# Tuning a minibinder for a Chitinibacteraceae transposase-family protein

The target is a Chitinibacteraceae protein annotated as "transposase and inactivated derivatives", and this sequence may be one domain of it.

Target sequence: MMPPFTLLQLVVEPVDMRLGIEGLSTKIHASLQHSPLEGAAYAFRNQRSNRLKVLLWDRSGVWLAQRRLHHGRFVWPQAGDALFTLDAAQWQWLVSGVDWQRLSPPPLPEYAY

The starting 63-residue minibinder: EISFLDAFELVYEAARRIVGDGELRQVEFEAELDHARMRVKFIDPDGDEREVERTIYFRLEEQ

Predicted complex (target, then binder):
Amino acid sequence: MMPPFTLLQLVVEPVDMRLGIEGLSTKIHASLQHSPLEGAAYAFRNQRSNRLKVLLWDRSGVWLAQRRLHHGRFVWPQAGDALFTLDAAQWQWLVSGVDWQRLSPPPLPEYAY
Amino acid sequence: EISFLDAFELVYEAARRIVGDGELRQVEFEAELDHARMRVKFIDPDGDEREVERTIYFRLEEQ
């Protein structure tokens, strides 16, 4: 089957990054008041926004993906809802540490270093 | 230019090969610039729980 998520949701509140699959699952259940959707990915950040965890259930099992920024931070929404849905472009910018909430995307770098 | 999604696809394929005919239980991975470290838990065809750790390396397009 394909890479599994067709829907990416950010959990707005930061979480303790020591939480594993079970702790993060409990967090999602509390926020949704129902089970996570199959095929959806749920992204979490730490308080400092330099660590990202993505949790996904699909037919092949439970997935926990992690990324840490060595510089910068993930830009995160302060929306009133517990979850915020991203499209594919916003996801790409988020994981790169770019401020995806701006109207103008950053130019593609042509660095000559 | 390694995207997180590209790393995810590579890890997904590696996990499928590790599990083979078994039943996948859990995959954890952390993506870095040039590699991903992954840990796969599964039930093998004999019913035993297995855990495999693997590092996969990306071919980075330099600059």
């Amino acid at each position: 089957m394909m890479p599994p998520f067709t829907l990416l949701q950010l959990v707005v509140e930061p979480v303790d990054m020591r939480l594993g699959i079970e702790g993060l699952s409990t967090k999602i259940h509390a926020s949704l008041q129902h089970s996570p959707l199959e095929g959806a990915a749920y992204a979490f950040r730490n308080q400092r926004s330099n660590r990202l965890k993505v949790l996904l259930w699909d037919r092949s099992g439970v997935w926990l993906a992690q990324r840490r920024l060595h510089h910068g931070r993930f830009v995160w929404p302060q929306a009133g809802d517990a979850l915020f849905t991203l499209d594919a472009a916003q996801w790409q910018w988020l994981v790169s540490g770019v401020d995806w909430q701006r109207l103008s995307p950053p130019p593609l770098p042509e660095y000559a270093y | 230019e390694i995207s997180f999604l590209d790393a995810f696809e590579l890890v997904y394929e590696a996990a499928r090969r590790i599990v083979g005919d078994g039943e996948l239980r859990q995959v954890e991975f952390e993506a870095e610039l040039d590699h991903a470290r992954m840990r796969v838990k599964f039930i093998d065809p004999d019913g035993d729980e297995r855990e495999v750790e693997r590092t996969i390396y990306f071919r980075l397009e330099e600059q």

The site centres on an exposed target strand running from V62 to R68, with the N-terminus, the S60 loop and helical residues W91 and V95 nearby. The binder's first strand pairs with it through backbone hydrogen bonds, while its first helix lies over the side chains of target W63 and A65.

Each candidate makes one mutation in the current lead, which at first is the starting design. All structures and binding effects here are computed, and only experiments could confirm them.

## 1. V11→F

Q: What does V11→F do in the binder's first helix?

A: Computed binding goes down sharply. The valine only grazes target W63, and with phenylalanine the complex cannot be placed reliably. The ring may be too bulky for the space beside that tryptophan.

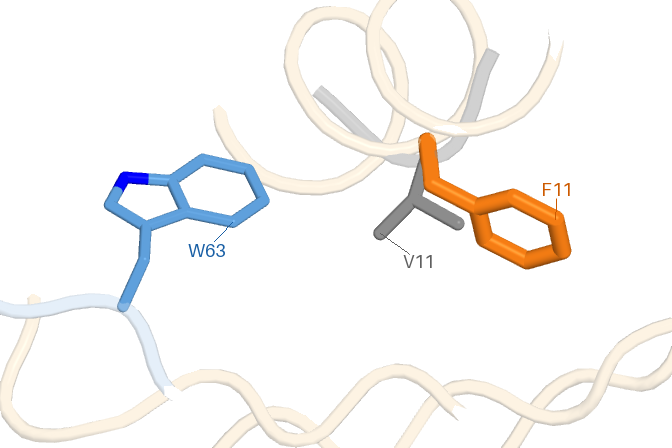
V11→F beside target W63, with the old side chain in gray, the new one in orange and target residues in blue. Only one of the repeated predictions is pictured each time, with dashes for its possible hydrogen bonds; the text goes by what most predictions agree on, which may be fewer bonds.

## 2. L24→N

Q: How does L24→N play out in the binder's first strand?

A: The modelled interaction gets weaker. Leucine rests against target S60 and W63. Asparagine stays against S60 and hydrogen-bonds to its backbone, but loses W63. Binder Y12 also parts from target M1, and binder E32 loses its hydrogen bond to target H70. The new bond apparently does not cover these losses.

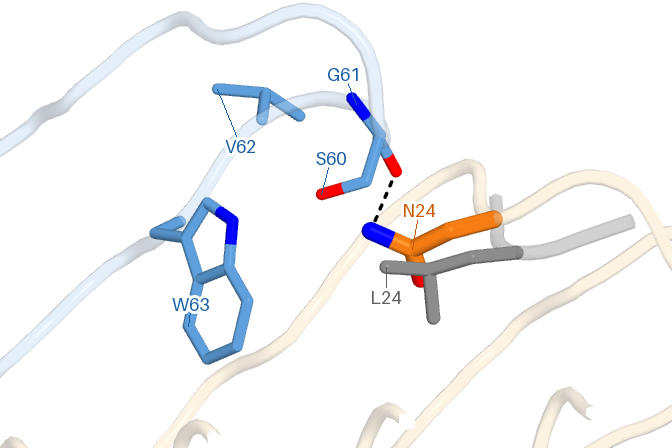
L24→N with target S60, G61, V62 and W63.

## 3. D46→N

Q: Does removing a loop charge with D46→N matter?

A: Predicted affinity is essentially unchanged. Neither side chain makes lasting contact with the target, which probably explains the indifference. The current lead keeps D46.

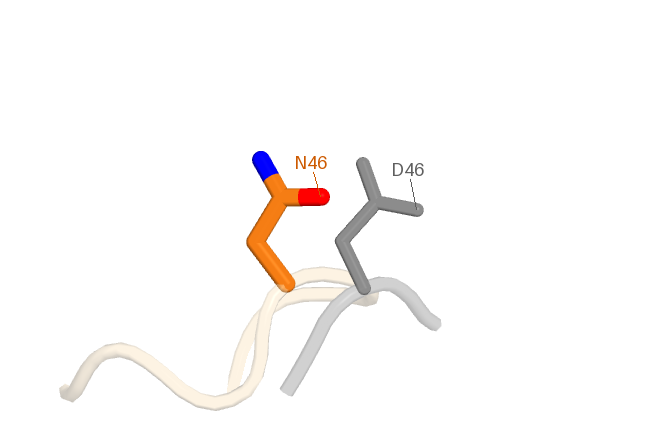
D46→N, with no target residue near enough to draw.

## 4. Y12→E

Q: What happens when Y12→E puts an acid in the first helix?

A: Computed binding stays about level. Tyrosine touches target M1 and W63, while glutamate keeps only W63. The ring's contact with M1 seems dispensable here, but the mutation offers no gain and is not carried forward.

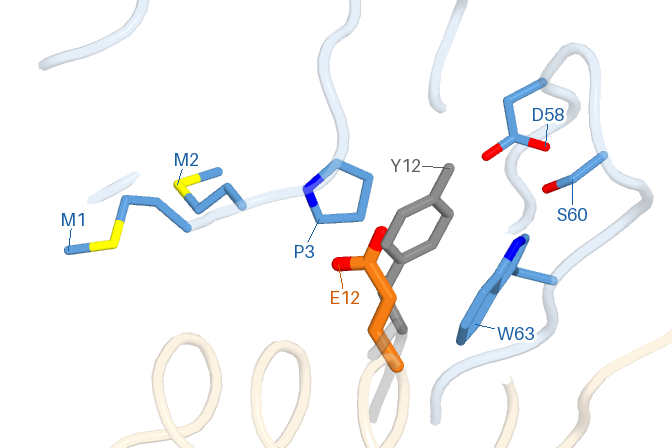
Y12→E with target M1, M2, P3, D58, S60 and W63.

## 5. E30→S

Q: What comes of shortening a strand side chain with E30→S?

A: The modelled interaction holds roughly steady. Glutamate lies against target Q66, which serine only brushes, and binder E32 loses its hydrogen bond to target H70. Neither contact appears decisive in this design, and E30 stays.

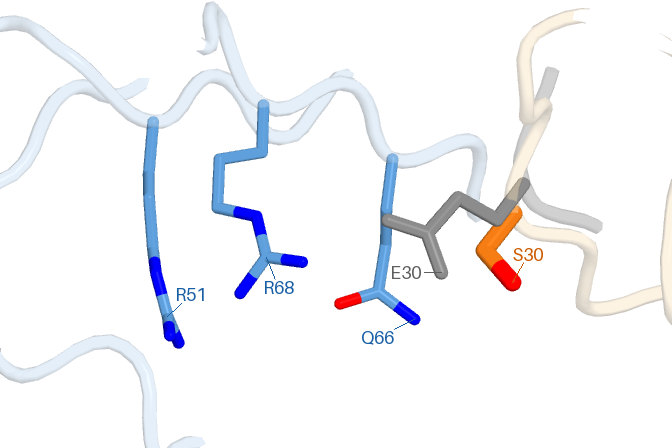
E30→S with target R51, Q66 and R68.

## 6. E28→R

Q: How does the charge reversal E28→R affect the pairing strand?

A: It is expected to reduce affinity. Both side chains lie against target L64, so the contacts do not explain the drop. One possibility is that a positive charge suits this arginine-rich target less well.

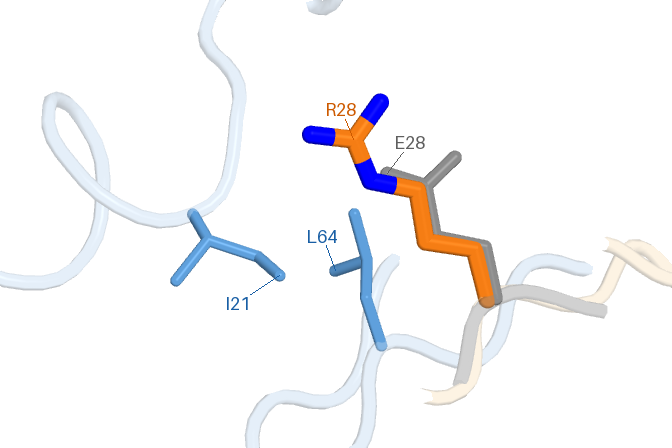
E28→R with target I21 and L64.

## 7. L24→V

Q: What is the effect of the smaller hydrophobic residue in L24→V?

A: Computed binding goes down. Leucine reaches target S60 and W63, whereas the valine design has no dependable binding arrangement. Like asparagine, valine is compact, so reach may matter here.

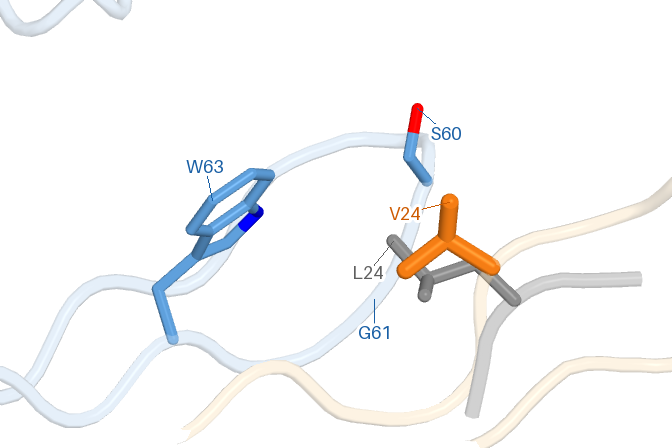
L24→V with target S60, G61 and W63.

## 8. E28→F

Q: How does an aromatic ring fare in E28→F?

A: The modelled interaction gets much weaker. Glutamate's neighbour, target L64, might look like a natural partner for phenylalanine, yet no trustworthy complex emerges. A hydrophobic neighbour alone is a poor guide to what a position accepts.

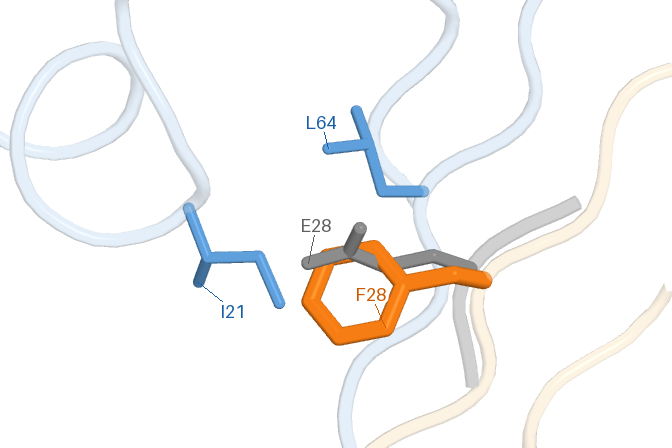
E28→F with target I21 and L64.

## 9. F29→A

Q: What follows from trimming the strand's phenylalanine with F29→A?

A: This is expected to reduce affinity greatly. F29 contacts target A65 and forms backbone hydrogen bonds with target L64 and Q66. Alanine could make the same backbone bonds, but its docking is uncertain. The ring probably supplies packing that holds the paired strands in place.

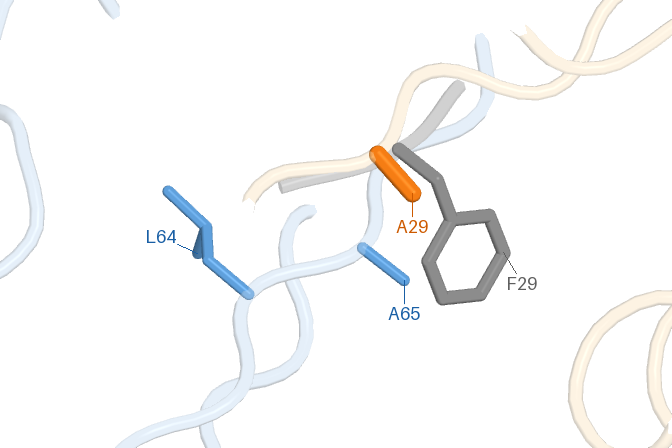
F29→A with target L64 and A65.

## 10. E28→T

Q: Where does E28→T, which adds a strand-favoring residue, leave the design?

A: Computed binding falls. Threonine touches target L64 just as glutamate does, so the contacts show no cause. Arginine, phenylalanine and threonine all remove the negative charge, which suggests, without proving, that this charge helps.

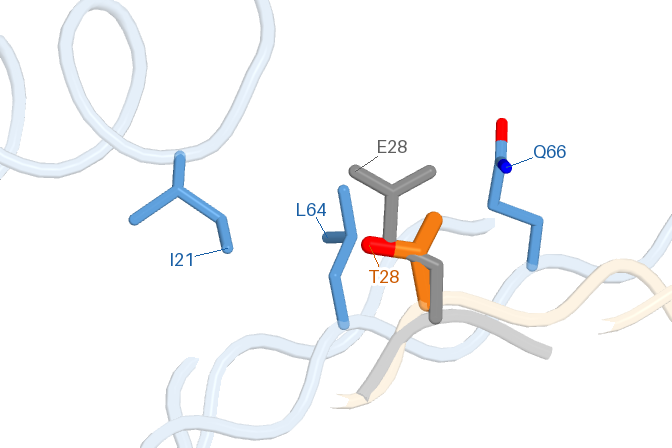
E28→T with target I21, L64 and Q66.

## 11. E9→M

Q: What does E9→M do in the first helix?

A: The modelled interaction weakens. Glutamate has no persistent target contact in the current lead. Methionine reaches target M1, P3 and P4, but binder Y12 loses M1. The new side chain may simply rearrange a flexible terminus, so added contacts need not improve the fit.

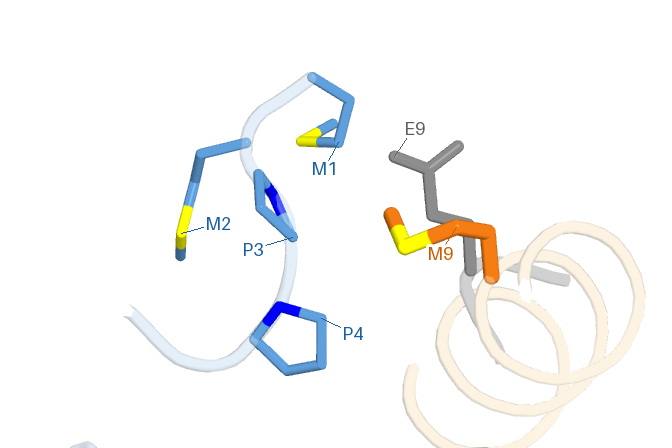
E9→M with target M1, M2, P3 and P4.

## 12. L24→Q

Q: How does the longer amide in L24→Q compare with leucine?

A: It is expected to enhance affinity, and this candidate becomes the current lead. Glutamine gives up leucine's contact with target W63 but stays against target S60 and hydrogen-bonds to it. Along the binder strand, Q26 gains contact with target V62, and F29 with W63.

Asparagine also bonds to S60, so polarity alone is not the explanation. Glutamine's extra methylene may let it reach that loop while the strand settles into place, something neither asparagine nor valine seems to allow.

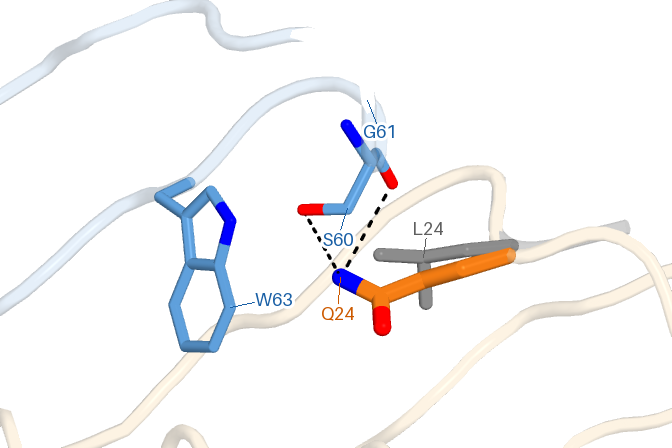
L24→Q with target S60, G61 and W63.

## 13. L5→W

Q: What results from enlarging a helix side chain with L5→W?

A: Computed binding drops. In the current lead, leucine sits against target W91 and Q92. Tryptophan keeps both and adds target P3, but binder F8 and Y12 lose target M2, and binder E30 loses a salt bridge to target R51. The larger ring may nudge the binder out of position.

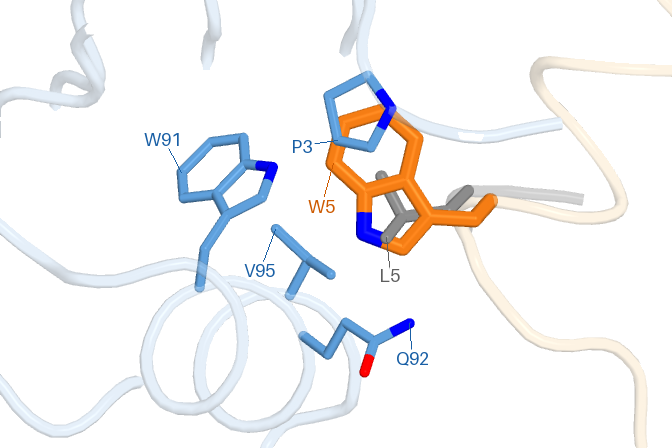
L5→W with target P3, W91, Q92 and V95.

## 14. E61→R

Q: Does reversing a charge near the binder's C-terminus with E61→R change anything?

A: The modelled interaction gets stronger, and R61 joins Q24 in the current lead. Glutamate has no stable target contact, and arginine only skims target R67. Elsewhere, binder E9 gains a hydrogen bond to the backbone of target M2. Two arginines are not obvious partners, so the benefit may be indirect.

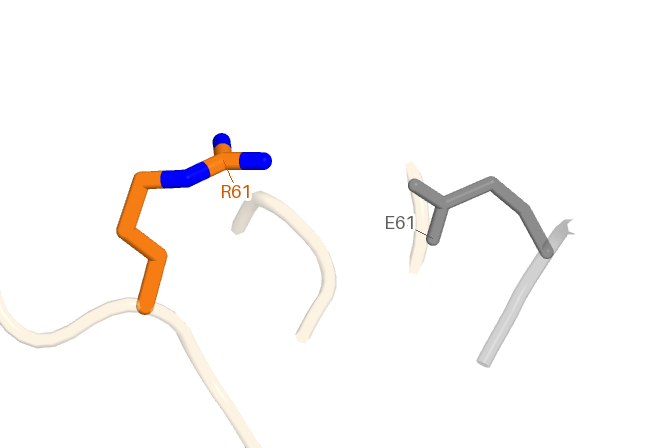
E61→R, with the old binder laid onto the new pose and no target residue close enough to draw.

## 15. V27→W

Q: What happens with V27→W in the middle of the pairing strand?

A: Computed binding goes down steeply. Valine lies against target W63 while its backbone hydrogen-bonds to target V62 and L64. With tryptophan, the prediction settles on no convincing complex. Such a large ring probably crowds W63 and disrupts the strand pairing.

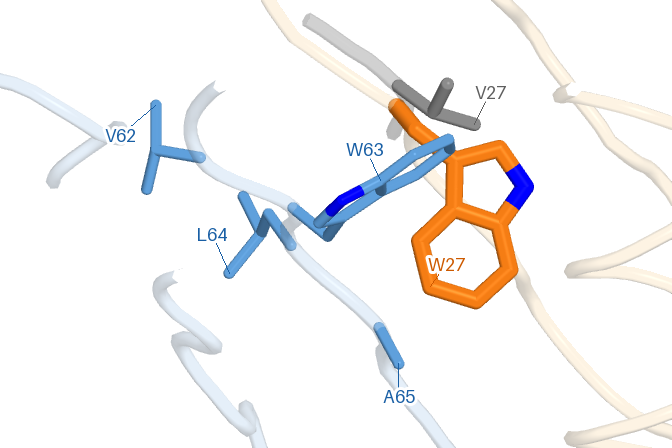
V27→W with target V62, W63, L64 and A65.

## 16. F8→W

Q: How does a larger aromatic in the helix, F8→W, perform?

A: It is expected to enhance affinity, and the current lead takes it up. Phenylalanine contacts target M2, L56, W63 and A65. Tryptophan loses L56, keeps the others and adds target F5 and V54. Binder F4 also gains contact with target A65, and binder R61 forms a backbone hydrogen bond to target R67. The broader ring appears to fill this hydrophobic patch more fully.

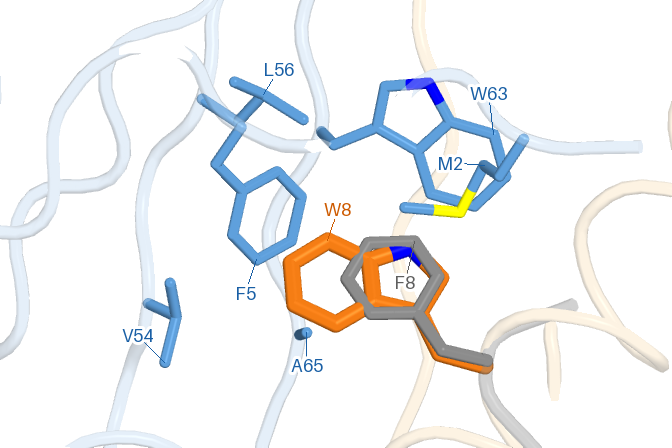
F8→W with target M2, F5, V54, L56, W63 and A65.

## The resulting design

The best design overall combines L24→Q, E61→R and F8→W. Its predicted binding is far stronger than the starting design's, and its interface is modelled with confidence.

Final sequence: EISFLDAWELVYEAARRIVGDGEQRQVEFEAELDHARMRVKFIDPDGDEREVERTIYFRLREQ

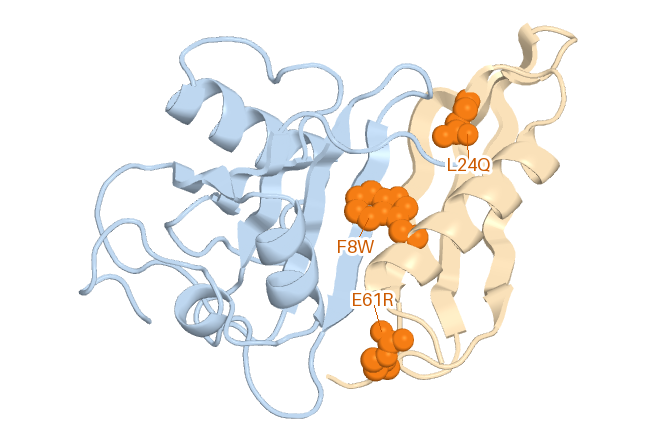
The final complex, with the target in pale blue, the binder in pale orange and side chains that differ from the start as orange spheres.

## What this target wants from a binder

The predictions favor a binder strand whose backbone, at R25, V27, F29 and A31, pairs with target V62, L64 and Q66. Along it, they favor a compact valine at 27, an aromatic ring at 29, glutamate at 28, and glutamine at 24 to reach target S60.

On the binder helix, they favor tryptophan at 8 over the patch around target W63 and A65, leucine at 5 against target W91, and valine at 11. Binder F4 adds hydrophobic contact, though it is untested. At the edges, the models prefer glutamate at binder position 9 and arginine at 61, and tolerate the changes tried at 12, 30 and 46.

The computed results argue against bulky rings at binder positions 5, 11, 27 and 28, shorter side chains at 24, removing the acid at 28, and stripping the ring from 29. Extra bulk is favored only at position 8, where the target appears to have room for it.